Mutating a minibinder against ATP synthase subunit delta

The target, ATP synthase subunit delta from Planctomycetaceae: MSEATEYPTVLDIGAEQLGKTYARALMAAAHNQGVADEVLGQLGEIVDEGLSANPRLAAALASPRVSESEKNAVVDRLFAGQIHPVLTNALKVMNAHGRLGYLRAVRDAATDIRDEQLGRVVAEIRTAVPITDDLREVVLRRLGETLGRHVRLNERIDTDLIGGMVVRVGDTVFDSSVAGRLAKVRQKVRDGFSQQLLRRAEAFVTADVGSSDDTDSSDAAAQ

The starting minibinder, 82 residues long: SEIEEIEEARDRIEERLENGEVDSEEVVQEAGENFLASEEVFVKALVSDGDISSKDASEVVDLLERSQDLLILLIEAVRAAQ

Predicted structure:
């Protein structure tokens, strides 16, 4: 409404970031308990088999007309004893401020965080025809060596390609058919000081590569 | 308490922002550390024994969300100062 919101509310700017924030905390807790894969899998089942298959349930959990205690009772009835207590607690914590409508965003962010915890990056590979298993192994190995990380491939067929293969990791594109040493030193060779400041601040609130994980994302156990 | 310490640090950061310190690496670092501390409290709540109470859930959510709002406000202020 006004040209500037003096203090953004949770419903304004922060709403999209809350899903990432909850995911980071959930996955940190699950990782510290050694149950990250279990929790992520359970969250995925809740989202895909529970909410997506049950639009009325999803609407009820997101509705401000359903009380917190009613939503907690639903969580207990459907999930208690079926999921790890860390995830049960996360659902109840999110519900304390009416955030159960964000579960899909939380699951998507948690998947990204888990990939990062394992040192994995997602690479999209586009080819005119499906790659063989042997080529897949070579691509995974070469990307892993180049990036110093484990890679998860997301394969796509693009019949508009004229031979060769295009691999994208984040903003970086590798084109093996045109030995384009796409000089990684491209783009703004000098991000201004202010841009670096913004990146640091954003890293604290996101599940991005450079979030709190770069600064010892484990709780450090010093807590 | 740990929560009180986090809240007090947040208040000091807010005062510095009100005084126009939007371009300070120190303020950004302090706000980030405040958010991480809030997150650690939140994580501890998630791993506590038993079902978390509505009161405790509200407390840790409020702490985390307010620390995040401060960081978002700082990001907006830095962007506007460009």
């Amino acid at each position: 409404m006004s040209e500037a919101t003096e203090y953004p509310t949770v419903l304004d700017i922060g709403a999209e970031q809350l899903g990432k924030t909850y995911a980071r905390a959930l996955m940190a807790a699950a990782h510290n308990q050694g149950v990250a894969d279990e929790v992520l899998g359970q969250l995925g089942e809740i989202v895909d088999e529970g909410l997506s298959a049950n639009p009325r349930l999803a609407a009820a959990l997101a509705s401000p007309r359903v009380s917190e205690s009613e939503k907690n009772a639903v969580v207990d009835r459907l999930f208690a004893g079926q999921i790890h207590p860390v995830l049960t607690n996360a659902l109840k914590v999110m519900n304390a401020h009416g955030r159960l409508g964000y579960l899909r965003a939380v699951r998507d962010a948690a998947t990204d965080i888990r990939d990062e915890q394992l040192g994995r990056v997602v690479a999209e590979i586009r080819t005119a025809v499906p790659i063989t298993d042997d080529l897949r192994e070579v691509v995974l190995r070469r990307l892993g060596e180049t990036l110093g990380r484990h890679v998860r491939l997301n394969e796509r067929i693009d019949t508009d390609l004229i031979g060769g293969m295009v691999v994208r990791v984040g903003d970086t594109v590798f084109d093996s058919s045109v030995a384009g040493r796409l000089a990684k030193v491209r783009q703004k060779v000098r991000d201004g000081f202010s841009q670096q400041l913004l990146r640091r601040a954003e890293a604290f609130v996101t599940a991005d590569v450079g979030s709190s994980d770069d600064t010892d994302s484990s709780d450090a156990a010093a807590q | 308490s740990e929560i009180e310490e986090i809240e007090e640090a947040r208040d000091r950061i807010e005062e510095r922002l009100e005084n126009g310190e939007v371009d300070s690496e120190e303020v950004v670092q302090e706000a980030g550390e405040n958010f991480l501390a809030s997150e650690e409290v939140f994580v501890k709540a998630l791993v506590s024994d038993g079902d978390i109470s509505s009161k405790d859930a509200s407390e840790v959510v409020d702490l985390l969300e307010r620390s995040q709002d401060l960081l978002i406000l700082l990001i907006e202020a830095v962007r506007a100062a460009q």

The binder rests its second and third helices against a largely helical site. The target offers nonpolar surface at A25, A29, A90 and V93, bordered by polar and charged residues such as T21, Y22, R24, N89, H97 and R99. Initially the binder also reaches the target's distant F204 and V205. All structures and binding changes here are computed for each variant's interface, not measured.

1. The binder mutations E39->I/S58->A are predicted to weaken binding. E39 forms a salt bridge with the target's R24, which isoleucine cannot do, while S58 only grazes the target's A96 and H97. The lost charge is a plausible cause, but the mutant cannot be placed reliably and the two changes are not separated. The starting design stays.

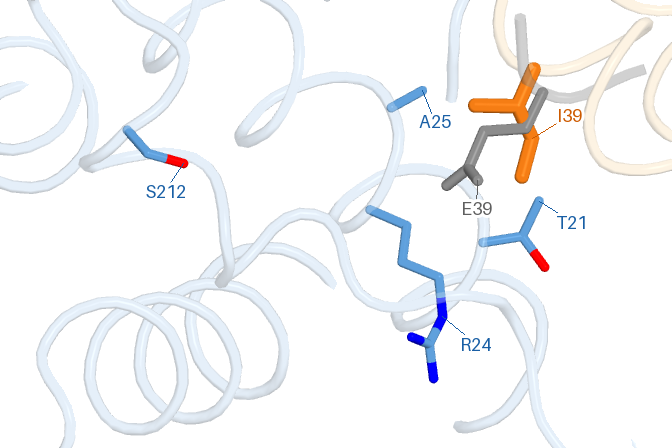
E39->I near the target's T21, R24 and A25, with the old side chain gray, the new one orange and target residues blue. In every panel, a dashed line is a polar contact in that particular model; the description keeps to bonds found in a majority of the models.

2. With E18->D/F42->Y, the modelled interaction gets weaker, and the pair is dropped. The binder's E18 hardly meets the target, whereas F42 lies against the target's Y22, A25 and V93. Tyrosine may bring an unwelcome hydroxyl into this mostly nonpolar patch, though no dependable pose emerges to check that.

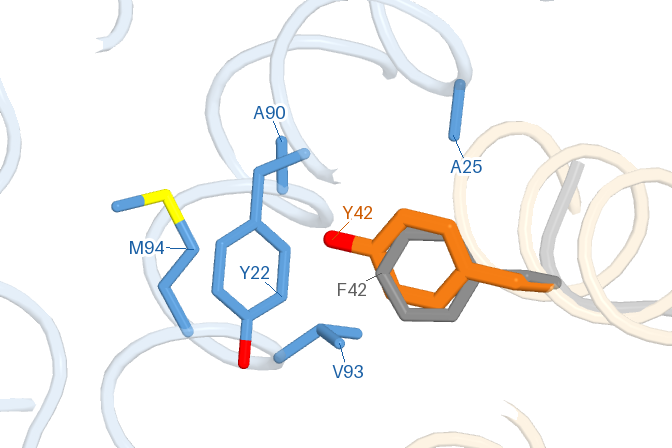
F42->Y overlaid on the earlier pose, among the target's Y22, A25, A90 and V93.

3. F35->L/F42->A is disfavored by the calculation and set aside. Both aromatic rings make contacts in the starting design, F35 with the target's T21, F204 and V205, and F42 with the patch around V93. Smaller side chains would probably cover less of these surfaces, but the mutant's placement is uncertain.

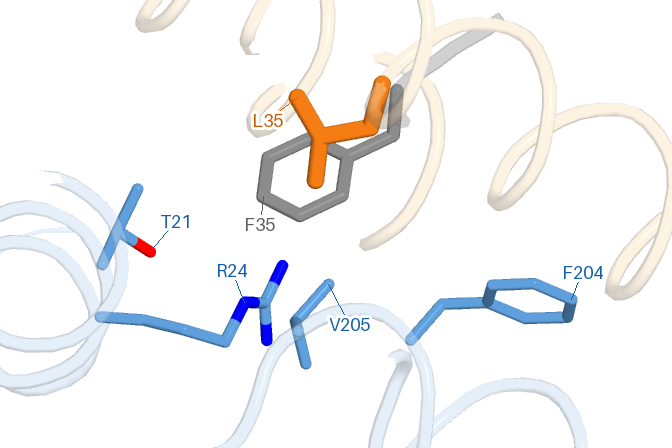
F35->L overlaid on the earlier pose, near the target's T21, F204 and V205.

4. D69->L on its own gives a poorer predicted binder, so the starting design remains. The aspartate, in the binder's third helix, has no consistent partner on the target, and the leucine mutant has no trustworthy pose. The contacts do not explain this result.

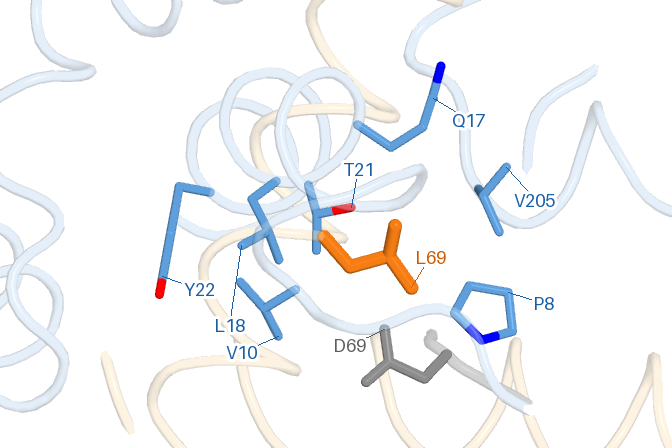
D69->L overlaid on the earlier pose, near the target's V10, Q17 and L18.

5. Predicted binding is reduced by E65->D/L71->I, which is not kept. E65 touches the target's L18, hydrogen-bonds to Y22 and H97, and forms a salt bridge with R99. Aspartate keeps the charge with less reach, which could strain that network. However, the binder's L71 also contacts the target's F204 and V205, and without a reliable pose either mutation could be responsible.

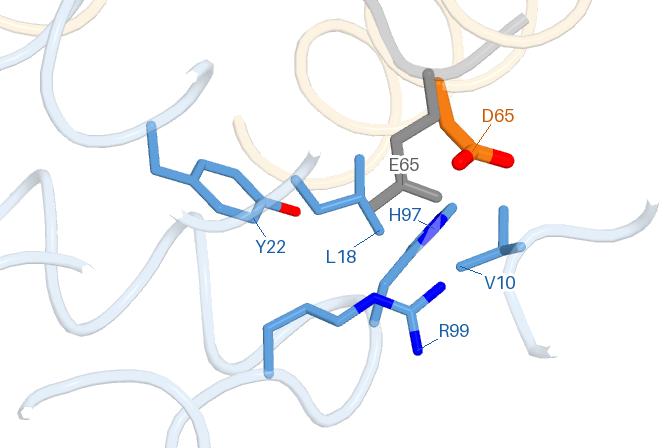
E65->D overlaid on the earlier pose, with the target's L18, Y22, H97 and R99.

6. L36->E/V61->A is predicted to strengthen binding, and becomes the best design so far. Position 36 gives up its contact with the target's F204, while the smaller A61 still meets the target's V93 and H97. The binder's E39, L46 and I52 gain contacts with the target's A25, V86 and K92 respectively, although I52 leaves V93 and the binder's S54 loses its hydrogen bond to the target's E68. The helices may be settling differently, but neither mutation can be credited alone.

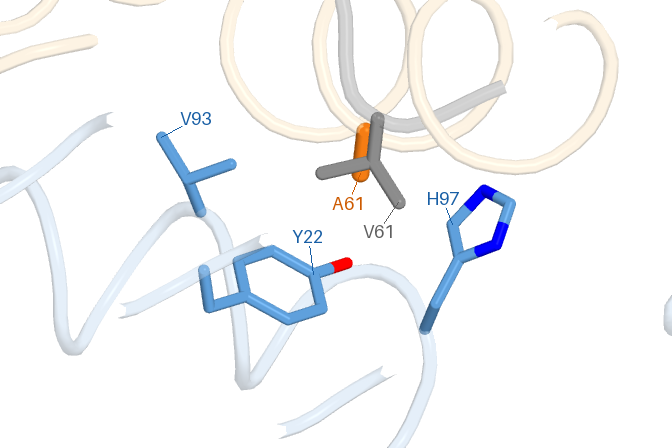
V61->A beside the target's Y22, V93 and H97.

7. The pair D62->L/L70->E makes the modelled interaction much weaker and is discarded. D62 sits against the target's H97, with a backbone hydrogen bond to it, while L70 has no regular target contact. Losing a polar neighbor for the histidine could matter, as could disturbing the binder's own packing with a new charge. The mutant's pose is too uncertain to tell.

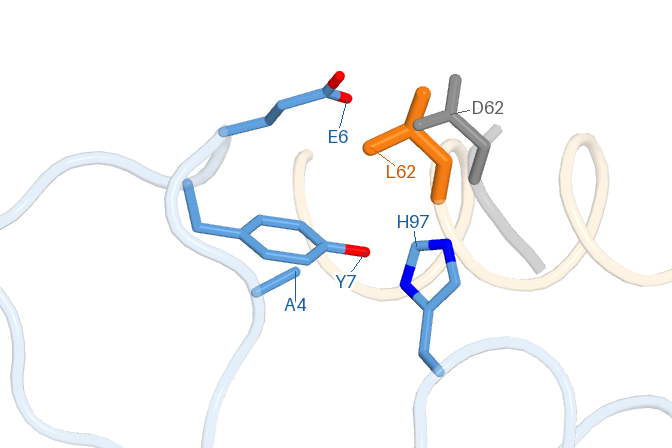
D62->L overlaid on the earlier pose, near the target's Y7 and H97.

8. V43->I is favored by the calculation and carried forward. This second-helix position keeps its contacts with the target's A25 and A29 and adds A28, while the binder's I52 regains the target's V93. Alanines leave room on a helix surface, and isoleucine's extra carbon seems to fill it while retaining valine's branched shape.

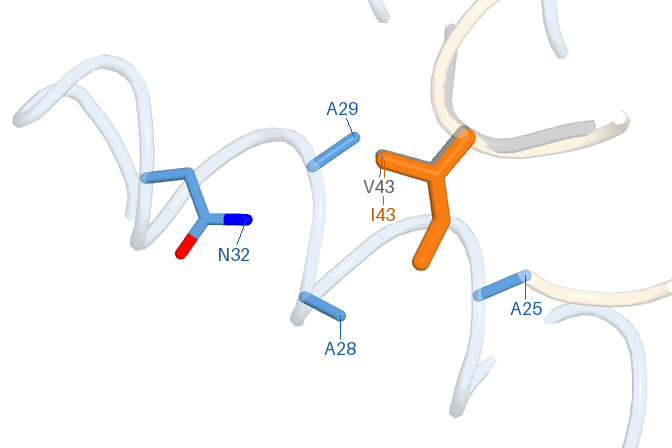
V43->I against the target's A25, A28, A29 and N32.

9. Q68->S/D69->L yields a better predicted binder, and both mutations are adopted. Serine retains glutamine's hydrogen bond and contact with the target's T21, but loses the bond to the backbone of Q17. L69 now reaches the target's T9, V10 and I13. Since D69->L was disfavored in mutant 4, its effect apparently depends on context, perhaps the smaller neighbor at 68 or the mutations adopted in between.

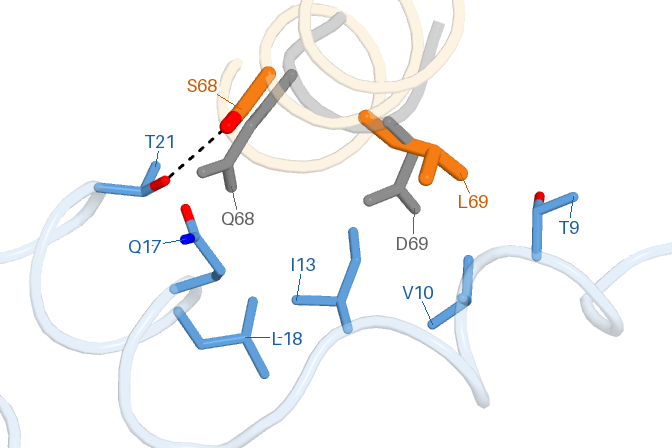
Q68->S/D69->L with the target's T9, V10, I13, Q17 and T21.

10. L73->N leaves predicted binding essentially unchanged, and the best design so far keeps its leucine. That leucine has no lasting target contact, whereas asparagine touches the target's Y7. An added contact at this edge appears to be worth little.

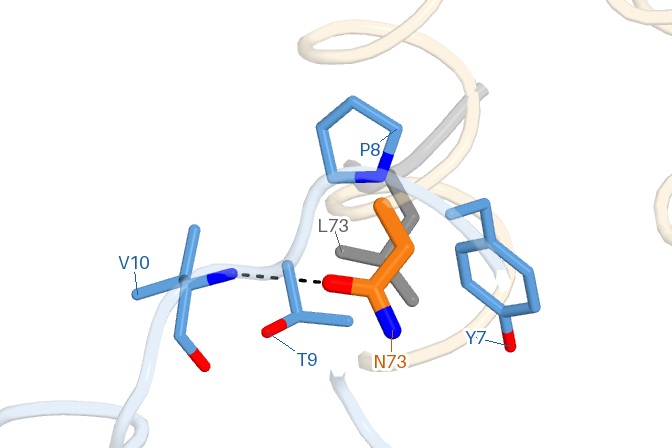
L73->N near the target's Y7, P8, T9 and V10.

11. With L46->V/L69->I, predicted binding is improved, making this the best design so far. V46 keeps the backbone hydrogen bond to the target's N89 and the contacts with N89 and A90, but gives up L26, A29 and V86. I69 loses the leucine's contacts altogether. Meanwhile the binder's F42 trades the target's Y22 for L26 and A90, and I43 reaches the target's N32, although the binder's I52 and S58 lose their links to V93 and H97 respectively. A smaller residue at 46 may let its neighbors settle in, but it is never tested alone.

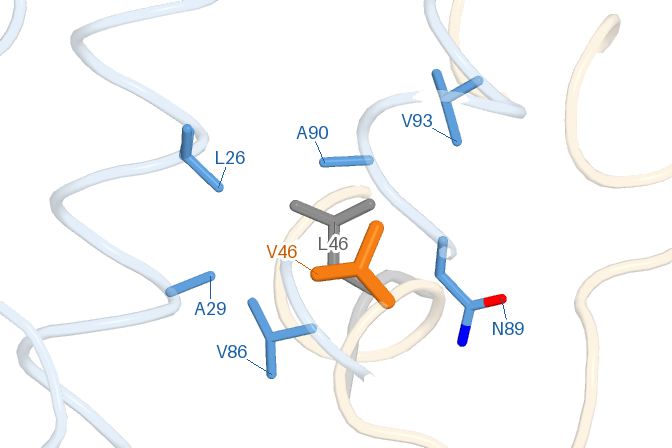
L46->V among the target's L26, A29, V86, N89 and A90.

12. E65->Q is predicted to weaken binding sharply and is rejected. Glutamine still touches the target's L18 and hydrogen-bonds to Y22, but the salt bridge with R99 and the contact with H97 are gone. The binder shifts, and its D62 also leaves H97. Because the two side chains are nearly the same size, this single mutation points to the negative charge as an anchor.

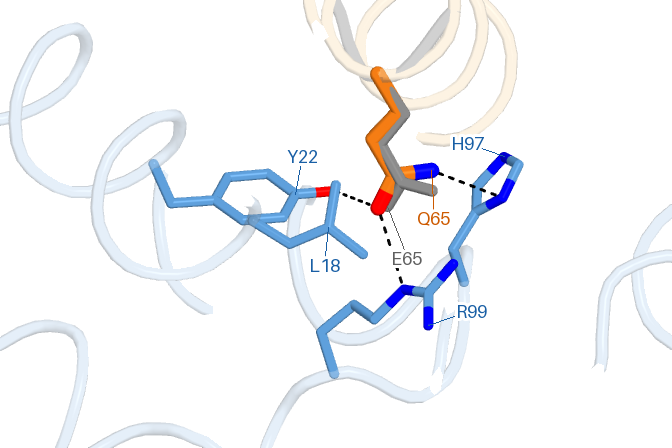
E65->Q, with the old binder overlaid on the new pose, beside the target's L18, Y22, H97 and R99.

13. D62->G/E65->D gives a far poorer predicted binder and is not retained. Both original residues touch the target's H97. Glycine removes a side chain and tends to loosen a helix, while aspartate shortens the reach toward the target's R99. These explanations remain tentative, as the mutant cannot be positioned with confidence.

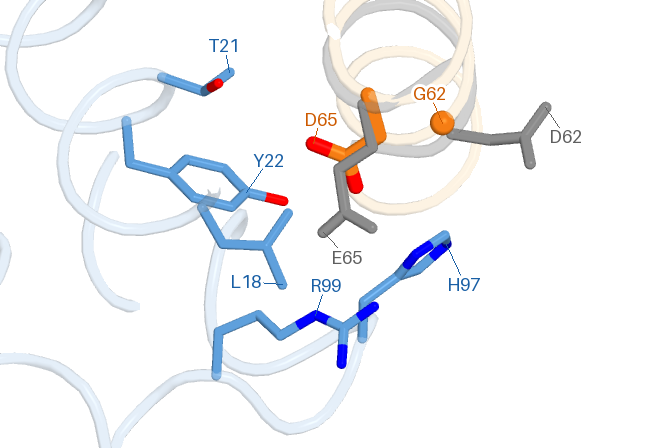
D62->G/E65->D overlaid on the earlier pose, near the target's Y22, H97 and R99.

14. The calculation strongly disfavors I43->L/D62->R, leaving the best design so far in place. L43 holds on to the target's A29 and N32 but loses A28. R62 still touches the target's H97, though it brings positive charge to the region around R99. The binder's V46 gains the target's V86, but G50 loses its backbone hydrogen bond to N89 and E65 loses contact with H97. Altered shape, reversed charge or both could be at work.

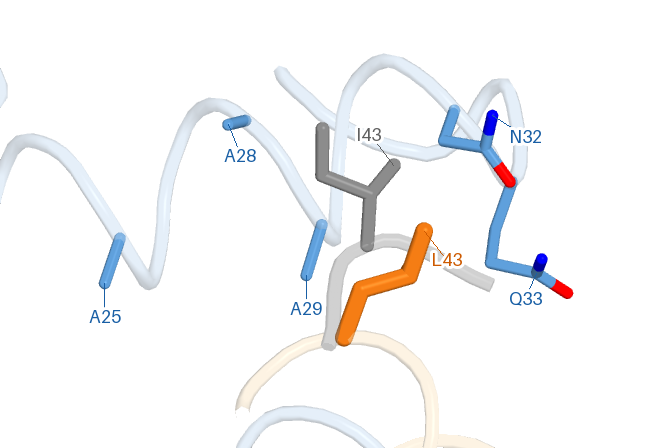
I43->L facing the target's A28, A29 and N32.

15. For V47->I/D62->E, predicted binding stays about the same, so neither is adopted. I47 keeps the contact with the target's Q33 and drops V86, while E62 meets the target's H97 as aspartate did. Both swaps preserve the side chain's chemistry, and these positions seem to tolerate a little extra bulk.

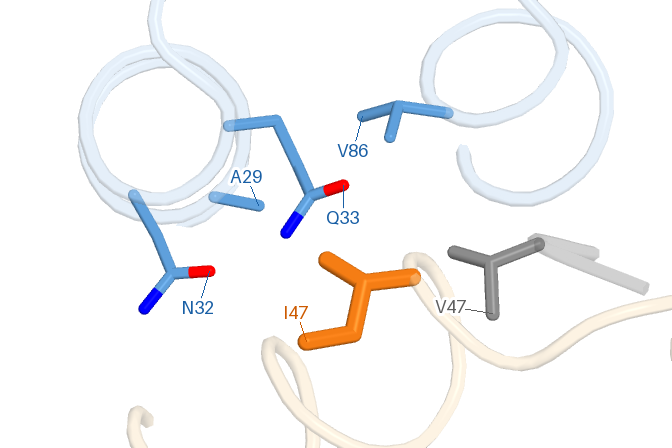
V47->I near the target's A29, N32, Q33 and V86.

16. The modelled interaction gets weaker with E36->R/E65->D, and the pair is dropped. Either residue at 36 only brushes the target's R24. D65 keeps the salt bridge with the target's R99 and hydrogen-bonds to Y22 and H97, but loses glutamate's close packing against these residues and L18. The binder's L64 also leaves the target's A25. This suggests that length matters at 65 as well as charge, though an arginine near R24 may contribute.

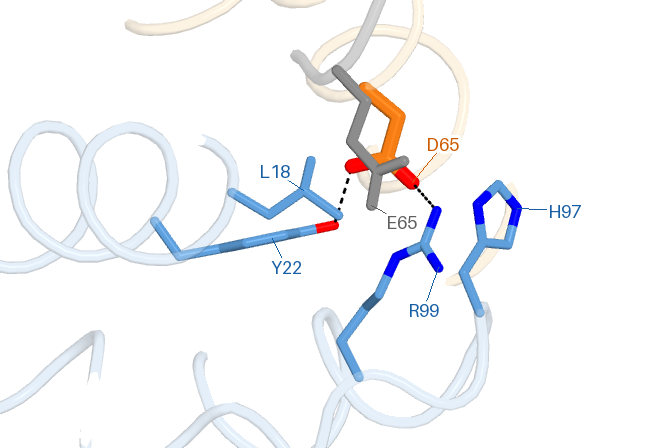
E65->D with the target's L18, Y22, H97 and R99.

The best design overall is mutant 11, which differs from the start by L36->E/V43->I/L46->V/V61->A/Q68->S/L69->I. It is a far better predicted binder, with a confidently modelled interface.

Its sequence: SEIEEIEEARDRIEERLENGEVDSEEVVQEAGENFEASEEVFIKAVVSDGDISSKDASEVADLLERSSILLILLIEAVRAAQ

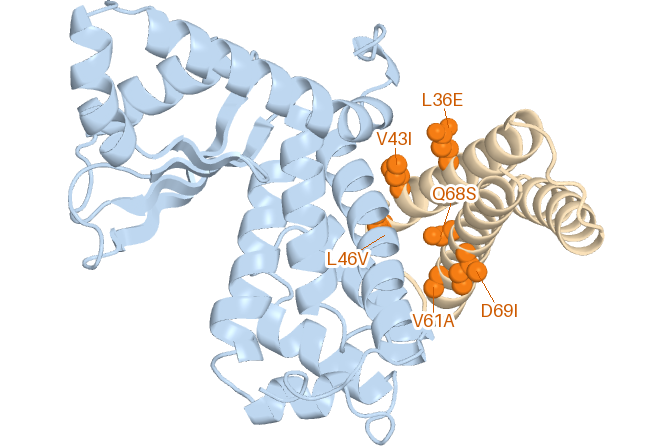
The final complex, with the target pale blue, the binder pale orange and side chains that differ from the start as orange spheres.

The predictions favor a nonpolar center on the binder: phenylalanine at 42 against the target's A25, L26, A90 and V93, isoleucine at 43 over A28 and A29, and leucine at 64 beside T21, Y22 and A25. Compact residues at 46, 61 and 68 fit well, though each arrived alongside another mutation. Around that center, the binder's E65 pairs with the target's R99, E39 with R24 and D51 with K92. Backbone hydrogen bonds from binder positions 46, 50 and 52 hold the target's N89, and an acidic residue at 62 suits H97.

The clearest thing to avoid is removing the charge at 65. On the evidence of paired mutations, the predictions also argue against shortening E65, replacing F42 or E39, and putting leucine, glycine or arginine at 62. Contacts with the target's T9, V10, F204 and V205 appear dispensable, so the calculation favors a close fit on the central helical site over reaching for its outskirts.